Mutating a nanobody against the ribonuclease P protein component

The surface covered by this nanobody lay mainly along a helix near the target's C-terminus, where glutamates sat beside hydrophobic side chains, and extended to a neighboring loop and a tryptophan-bearing helix. The target was the ribonuclease P protein component from Planctomycetota. Every structure and binding outcome here was computed from a model, not measured.

Target sequence: MKRFSFPKKKRLVSNEQFKAVLSRSRRSSNGLLILYMAENDCGYCRLGVSIGKSSGNAVVRNRLKRLLREAFRQNQHQIPAGFDYVLMISPRWSRKSNVEKNLKLPIFEQVEASLLALINSNIKD

Starting nanobody: QLQLVESGGGLVQAGGSMRLSCAASRNFDDLTIGWHRQAPGKQRELVAKIRDESAFYADSVKGRFTISRDNTKNTVYLQMNSLKVEDTAVYYCAAYNPNPPLIYWGQGTQVTVSS

Predicted complex (target, then binder):
């Protein structure tokens, strides 16, 4: 039994969906994540995750996608409904990991803290 | 820049209780603070974390452990009750800085639960 349901309707997967969100969204970032946030008309949260090739090979990118999706999924209760969200890994993080030859993934709590801080900064203040 | 110092570990019998403390060198009111543990030969795992007044617990410790914070003392506590041998590990305090994305780790404190 999944602890936090995240059905297909809440996922942004097509290039058209991403382009639509990116064109109308507010962008914020830190040294780990980039967040795009835009109002939608469906009333619930939708999430797209886009991890560029600079973040690593396919195995690393898939693990990053899982981390981002999981951090979002577990925190849906405090993430505003009625918005589309697109998450990316910051180029700063990718470059730092590659330069140091530490292919270290961020830990879940680090991703979570970064995500919530970005969402809070966009809600309003 | 932020230093974390754990204390309170030691030897305890199964069924016993122990309280760990994590003192920060400066204010951490806006940060999520967590306790992780690492048993020999195992990966470090989250035990509990606290942000503002919201706490989260790993399933293995829920109902037995309580995380709390005293912002006036820049200290986070982990009250551990009904201890089991499988709780034996080095316990680490962590603060997760979101920007820049850094994790501040303490040095760790050993907890040994004897049967």

Mutations were always in the binder. Each trial was made from, and compared with, the working design, meaning the best one up to that point.

1. K49->R/Y96->E changed a CDR2 lysine that formed salt bridges with target E109 and E112, and a CDR3 tyrosine that rested against that same E109. Predicted affinity fell sharply, and the variant could not be placed reliably. A glutamate beside an acidic patch may have been repelled, while arginine kept the charge but changed its shape and reach.

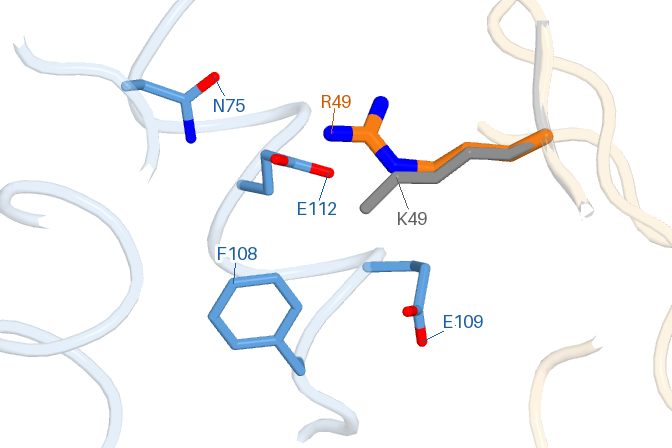
K49->R laid onto the earlier pose, with the old side chain gray, the new one orange, and target residues including E109 and E112 blue. In every panel, a dashed line is a polar contact in that particular model; the discussion ignores those that don't recur across predictions.

2. K49->N/P101->L replaced the salt-bridging lysine and a CDR3 proline. The proline nestled against target G31, L32 and W93, with its backbone hydrogen-bonded to target Q110. This pair was predicted to be severely damaging and gave no dependable binding geometry. Lost charge pairing or crowding by leucine could each have been responsible.

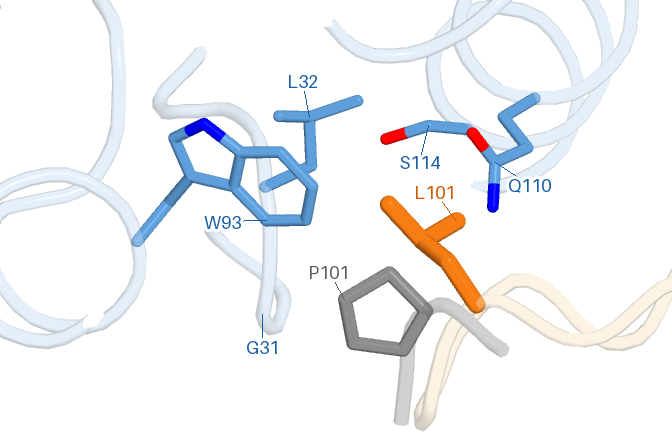
P101->L near target G31, L32, W93 and Q110.

3. R51->V/P101->F altered a CDR2 arginine lying against target L116, along with the proline beside target W93. The variant ranked far lower, with its position on the target uncertain. Valine may have been too short to replace arginine's long hydrocarbon stem, or phenylalanine too large for the proline's space.

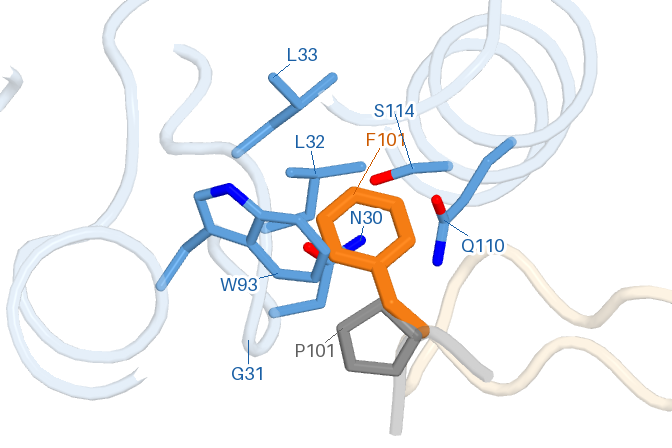
P101->F overlaid on the earlier pose, with target G31, L32, L33 and W93.

4. F56->E/I103->F combined a CDR2 position lacking any consistent target contact with a CDR3 isoleucine that touched target I107 and Q110. The predicted effect was strongly negative, and no trustworthy complex emerged. A flat ring might have fitted poorly in place of the branched isoleucine, although an indirect effect of the glutamate on CDR2 was also possible.

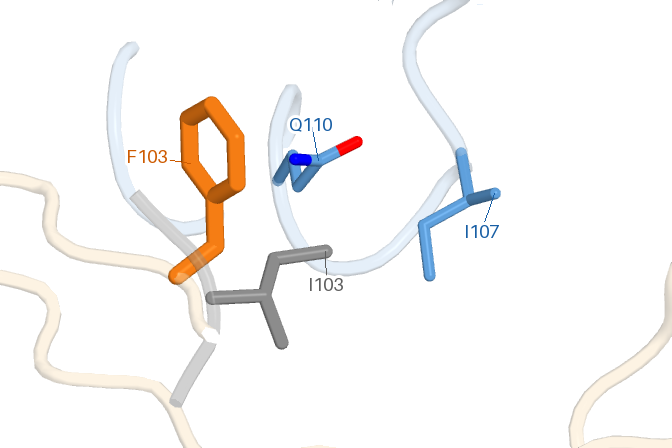
I103->F beside target I107 and Q110.

5. K49->Y/P101->M exchanged the lysine paired with target E109 and E112 and the proline against target G31, L32 and W93. Predicted affinity dropped steeply, leaving the new contacts unresolved. Tyrosine offered the glutamates no positive charge, and methionine, though flexible, may have needed more room than was available.

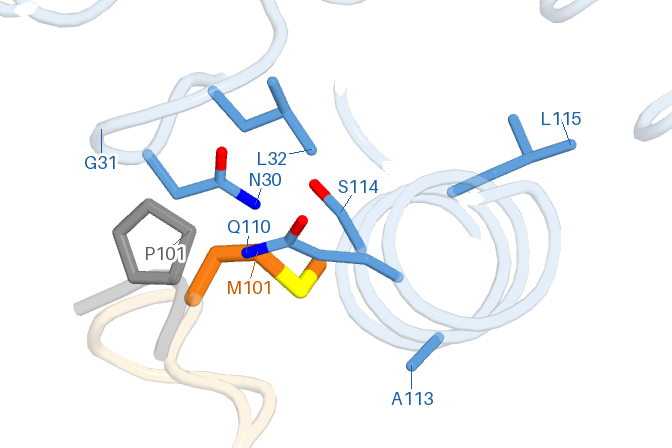
P101->M placed on the earlier pose, near target G31, L32, Q110 and S114.

6. P98->L/N99->S changed adjacent CDR3 residues that contacted target A117 and N30, respectively. The design ranked much lower and had no convincing bound arrangement. Because proline restricts the backbone, its removal may have loosened the loop, and the shorter serine may have lost reach toward the target.

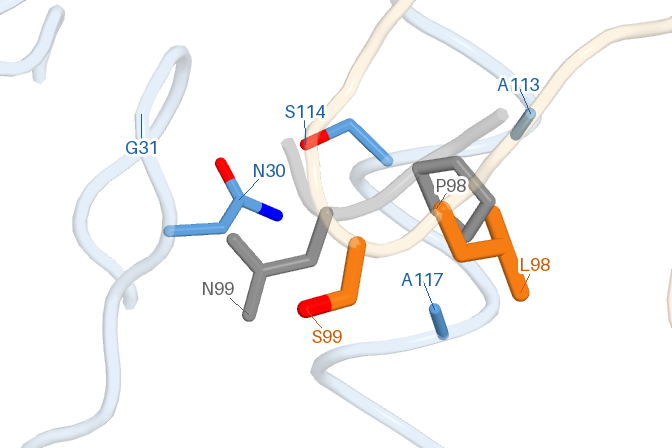
P98->L/N99->S superimposed on the earlier pose, with target N30, G31 and A117.

7. R51->T/I103->Y replaced the arginine on target L116 and the isoleucine on target I107 and Q110. A large fall in predicted affinity followed, with no reliable placement. As in trial 4, an aromatic ring at binder position 103 accompanied the loss. That suggested a shape mismatch, but neither trial tested the ring alone.

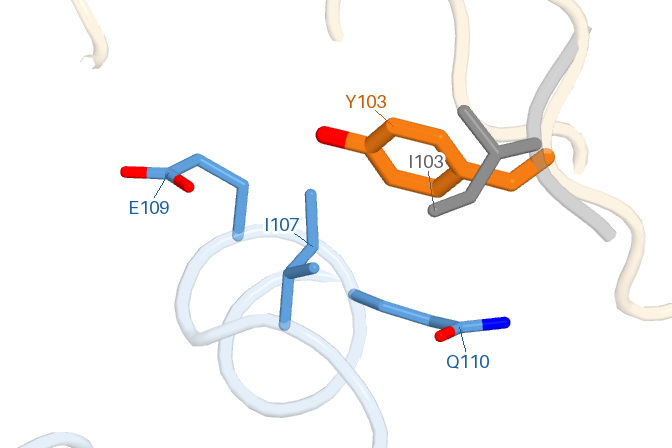
I103->Y laid onto the earlier pose beside target I107, E109 and Q110.

8. R51->F/Y96->V changed the side chains resting on target L116 and E109, respectively. Together they were predicted to be highly damaging, and the model was too uncertain to assign contacts. Valine plausibly left a gap where the tyrosine ring had met the helix, though the phenylalanine could not be ruled out on this evidence.

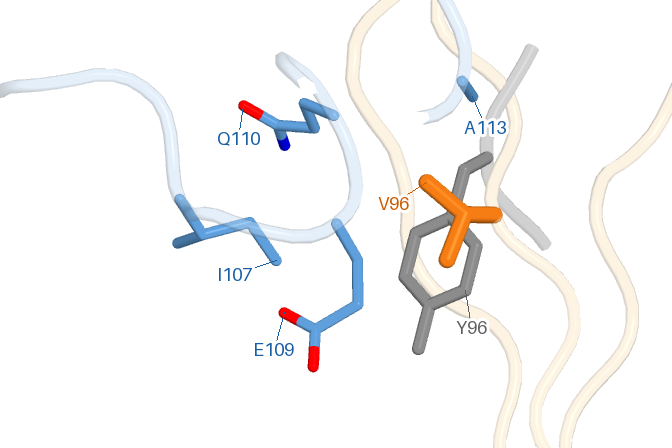
Y96->V with target I107, E109, Q110 and A113.

9. S54->L/L102->D altered a CDR2 serine with no persistent target contact and a CDR3 leucine that only grazed target Q110. Predicted affinity rose, and both mutations entered the working design. Binder D102 formed a salt bridge with target K96, while binder L54 still had no regular partner. Trading a little-used hydrophobic side chain for a complementary charge was the likelier explanation, although it was not isolated.

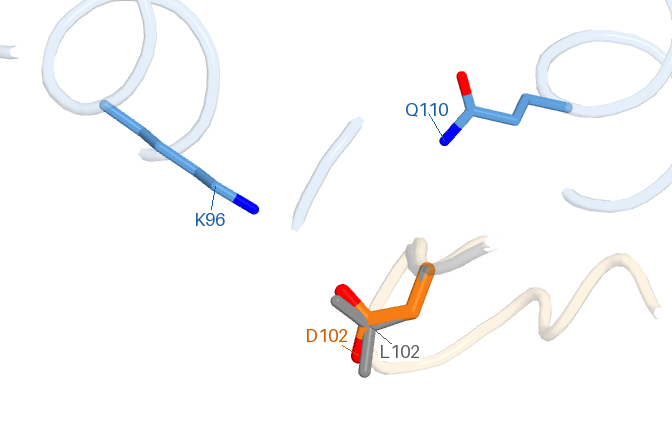
L102->D near target K96 and Q110.

10. T32->L/R51->F changed a CDR1 threonine without a stable target contact and the arginine against target L116. The pair was predicted to be tolerated, ranking about level, and was not carried forward. Binder L32 reached target E109 and A113, binder F51 kept the contact with target L116, and binder N99 gained a hydrogen bond to the backbone of target G31. The mutations may have been individually neutral or may have offset each other. Tolerance of phenylalanine here also cast more suspicion on Y96->V in trial 8.

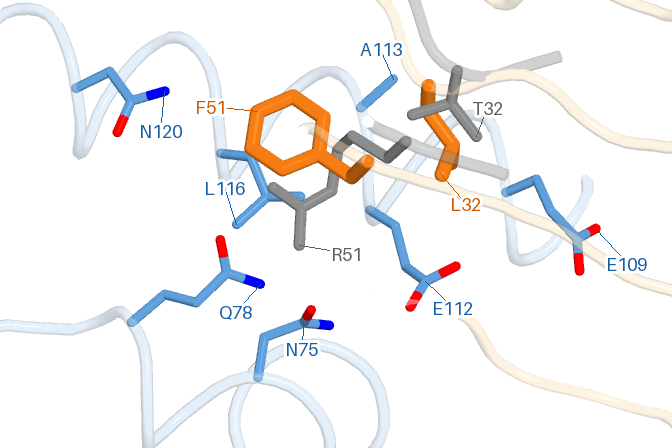
T32->L/R51->F with target E109, E112, A113 and L116.

11. K49->S/I103->T put small polar residues in place of the lysine bridging to target E109 and E112 and the isoleucine touching target I107 and Q110. The variant ranked far below the working design and had no well-defined pose. It probably gave up both electrostatic attraction and hydrophobic packing, in unknown proportions.

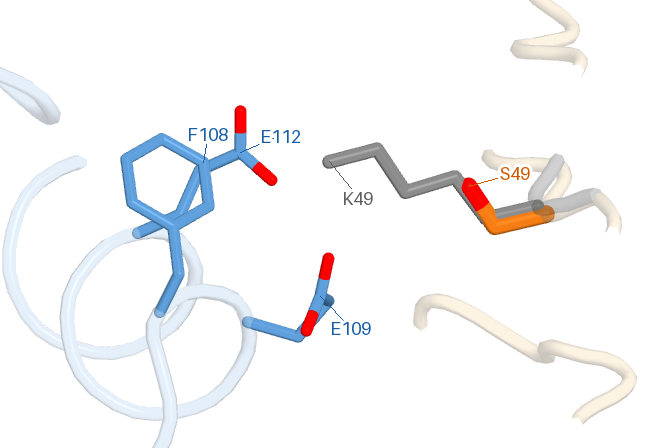
K49->S overlaid on the earlier pose, near target F108, E109 and E112.

12. N99->K/P101->G replaced the asparagine beside target N30 and the proline against target G31, L32 and W93. The predicted effect was large and negative, and the new contacts could not be established. Glycine may have left too little packing surface and too much backbone freedom. Lysine might also have been unwelcome near the target's basic R92 and K96.

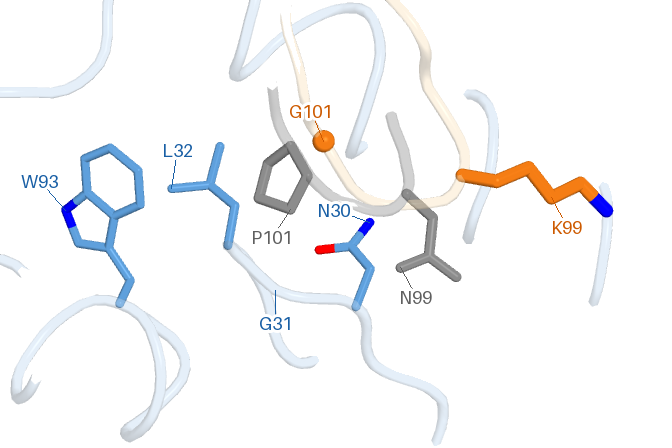
N99->K/P101->G beside target N30, G31, L32 and W93.

13. P98->N/P101->L exchanged the CDR3 prolines that met target A117 and the patch around target W93, respectively. Predicted affinity fell a long way, with no credible complex to inspect. Leucine at binder position 101 had now fared badly with different partners, consistent with crowding, though losing both prolines could also have changed the loop's shape.

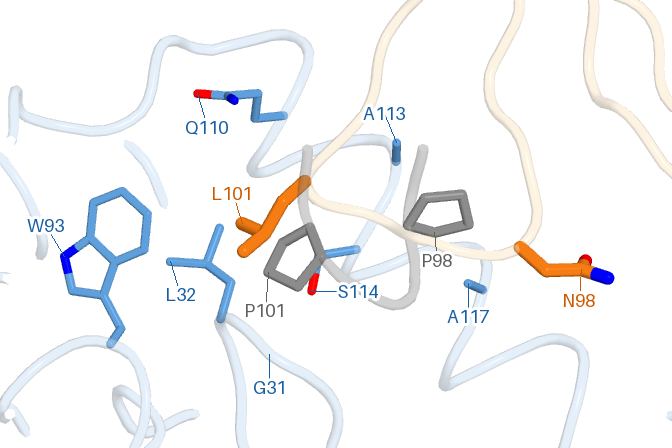
P98->N/P101->L with target G31, L32, W93 and A117.

14. Y96->R/P101->F changed the tyrosine on target E109 and the proline on target G31, L32 and W93. This combination ranked much lower, and its orientation remained unsettled. Arginine could in principle have paired with the glutamate, but any such benefit was apparently outweighed by losing the tyrosine ring, adding the bulky phenylalanine, or both.

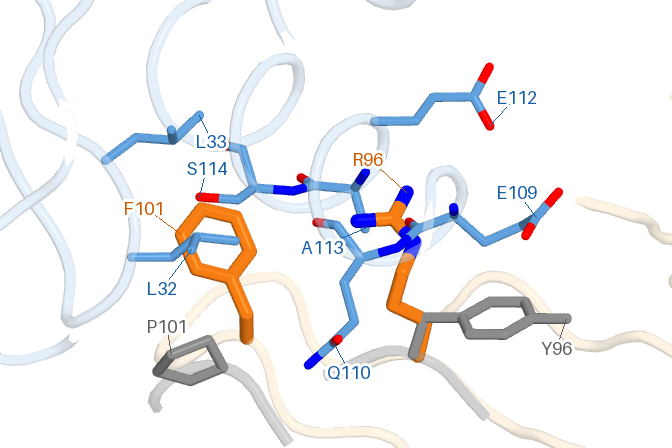
Y96->R/P101->F placed on the earlier pose, with target L32, E109, Q110 and E112.

15. K49->Y/P101->W introduced aromatics at the lysine facing target E109 and E112 and at the proline next to target W93. The mutations were predicted to be very damaging, and modeling yielded no reliable interface. The likely problems resembled those of trial 5, with a charge removed from the acidic patch and extra bulk in a confined spot.

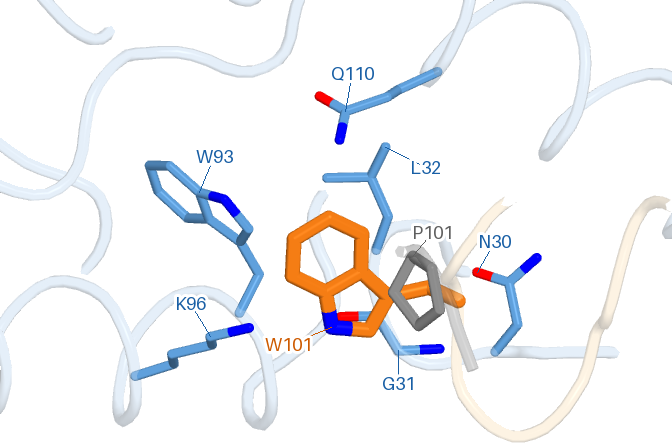
P101->W near target G31, L32, W93 and K96.

16. Y96->H/P101->N replaced the tyrosine against target E109 and the proline against target G31, L32 and W93. Predicted affinity fell heavily, and no bound geometry could be trusted. Histidine offered a smaller ring for packing, while asparagine's polar amide may have been poorly suited to the target's leucine and tryptophan.

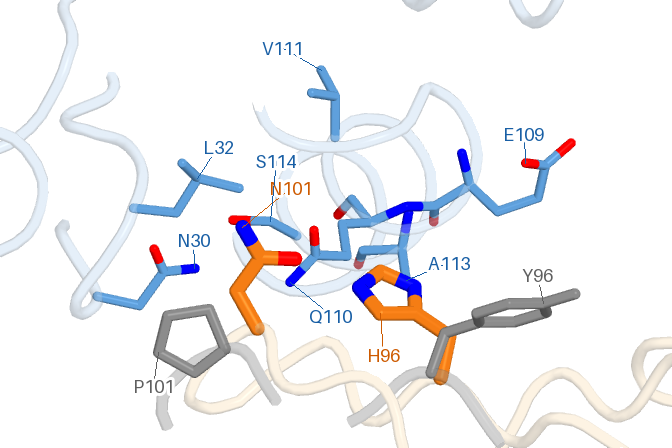
Y96->H/P101->N superimposed on the earlier pose, with target N30, L32, E109 and Q110.

17. L54->R/P101->A changed a CDR2 leucine with no lasting target contact and the proline that touched target G31, L32 and W93 and hydrogen-bonded to target Q110. The variant ranked higher and became the working design. Binder A101 kept the proline's packing partners, but its backbone bonded to target K96 instead. Binder P98 and N99 gained hydrogen bonds to the backbone of target G31, and binder R54 just brushed target Q78. Alanine may have let the loop settle against the target, avoiding both the bulk of the larger replacements and the looseness of glycine. A contribution from the arginine remained possible.

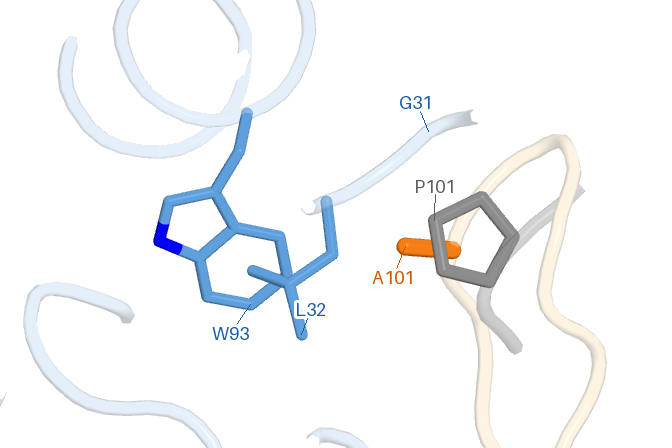
P101->A against target G31, L32 and W93.

18. F28->V/T32->L altered CDR1, where the phenylalanine had no sustained target contact and the threonine lightly touched target A113. The pair was predicted to be advantageous, and both mutations were kept. Binder L32 lay against target E109, E112 and A113, while binder V28 found no steady partner. Leucine plausibly filled space over the alanine and the glutamates' hydrocarbon stems. It had brought no net gain in trial 10, however, so either R51->F had masked its benefit, or F28->V or the newer background mattered.

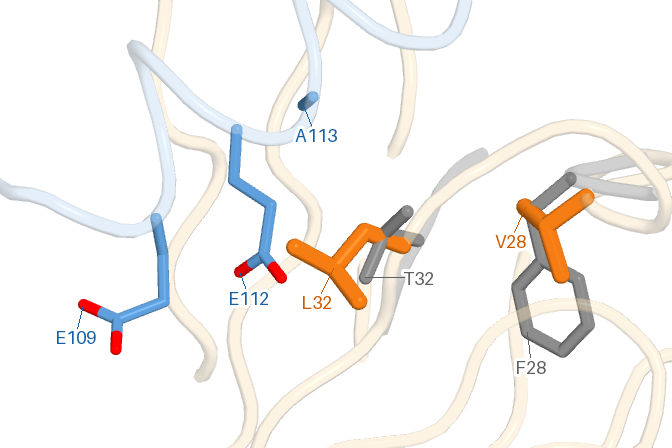
F28->V/T32->L with target E109, E112 and A113.

19. N99->D/P100->S replaced an asparagine that by then touched target N30 and hydrogen-bonded to target R92 and the G31 backbone, plus a proline with no regular target contact. Predicted affinity fell, so the working design stayed unchanged. Binder D99 made only a backbone-to-backbone hydrogen bond with target G31, binder S100 skimmed target G31 and K96, and the backbone of binder A101 gained a bond to target Q110. No salt bridge to target R92 appeared. Losing asparagine's hydrogen-bond donor or proline's rigidity could have explained the decline.

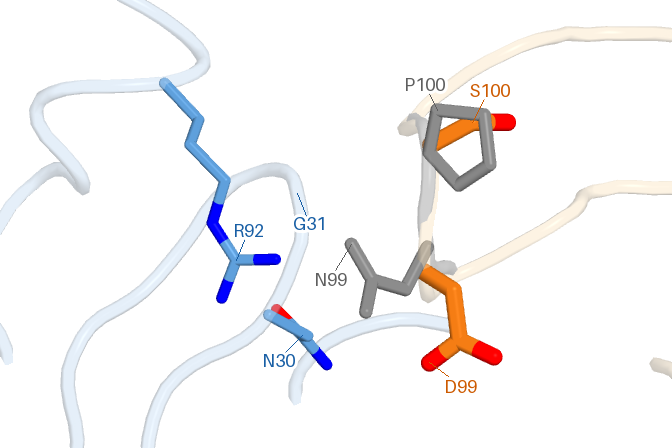
N99->D/P100->S near target N30, G31 and R92.

The best design overall came from trial 18 and differed from the start by F28->V/T32->L/S54->R/P101->A/L102->D. It ranked far higher than the starting nanobody, and its interface was predicted with confidence.

Final nanobody: QLQLVESGGGLVQAGGSMRLSCAASRNVDDLLIGWHRQAPGKQRELVAKIRDERAFYADSVKGRFTISRDNTKNTVYLQMNSLKVEDTAVYYCAAYNPNPADIYWGQGTQVTVSS

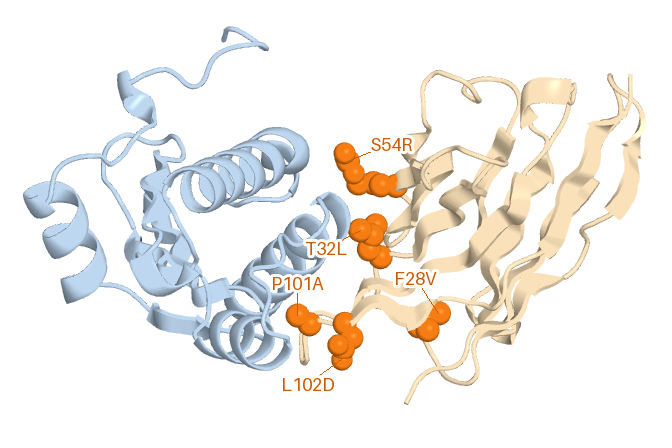
The whole final complex, with the target pale blue, the binder pale orange, and side chains that differ from the start as orange spheres.

Along the target's main helix, the predictions favored a lysine at binder position 49 to pair with target E109 and E112, surrounded by side chains that supplied packing. Binder Y96 and framework L46 covered target E109, binder L32 extended across to target A113, and binder I103 met target I107 and Q110. Against target L116, either arginine or phenylalanine appeared workable at binder position 51.

Around the target's loop and W93, the predictions favored a compact residue at binder position 101, with alanine in the best design. They also favored keeping binder P98 and N99 to hydrogen-bond with target G31, and an aspartate at binder position 102 to meet target K96. Binder V28 and R54 were carried along without a clear interface role.

The predictions disfavored designs that replaced binder K49, Y96, P98, N99 or I103, or that put glycine, asparagine or a large side chain at position 101. Because every mutation came with a partner, those warnings applied most firmly to the combinations actually tried.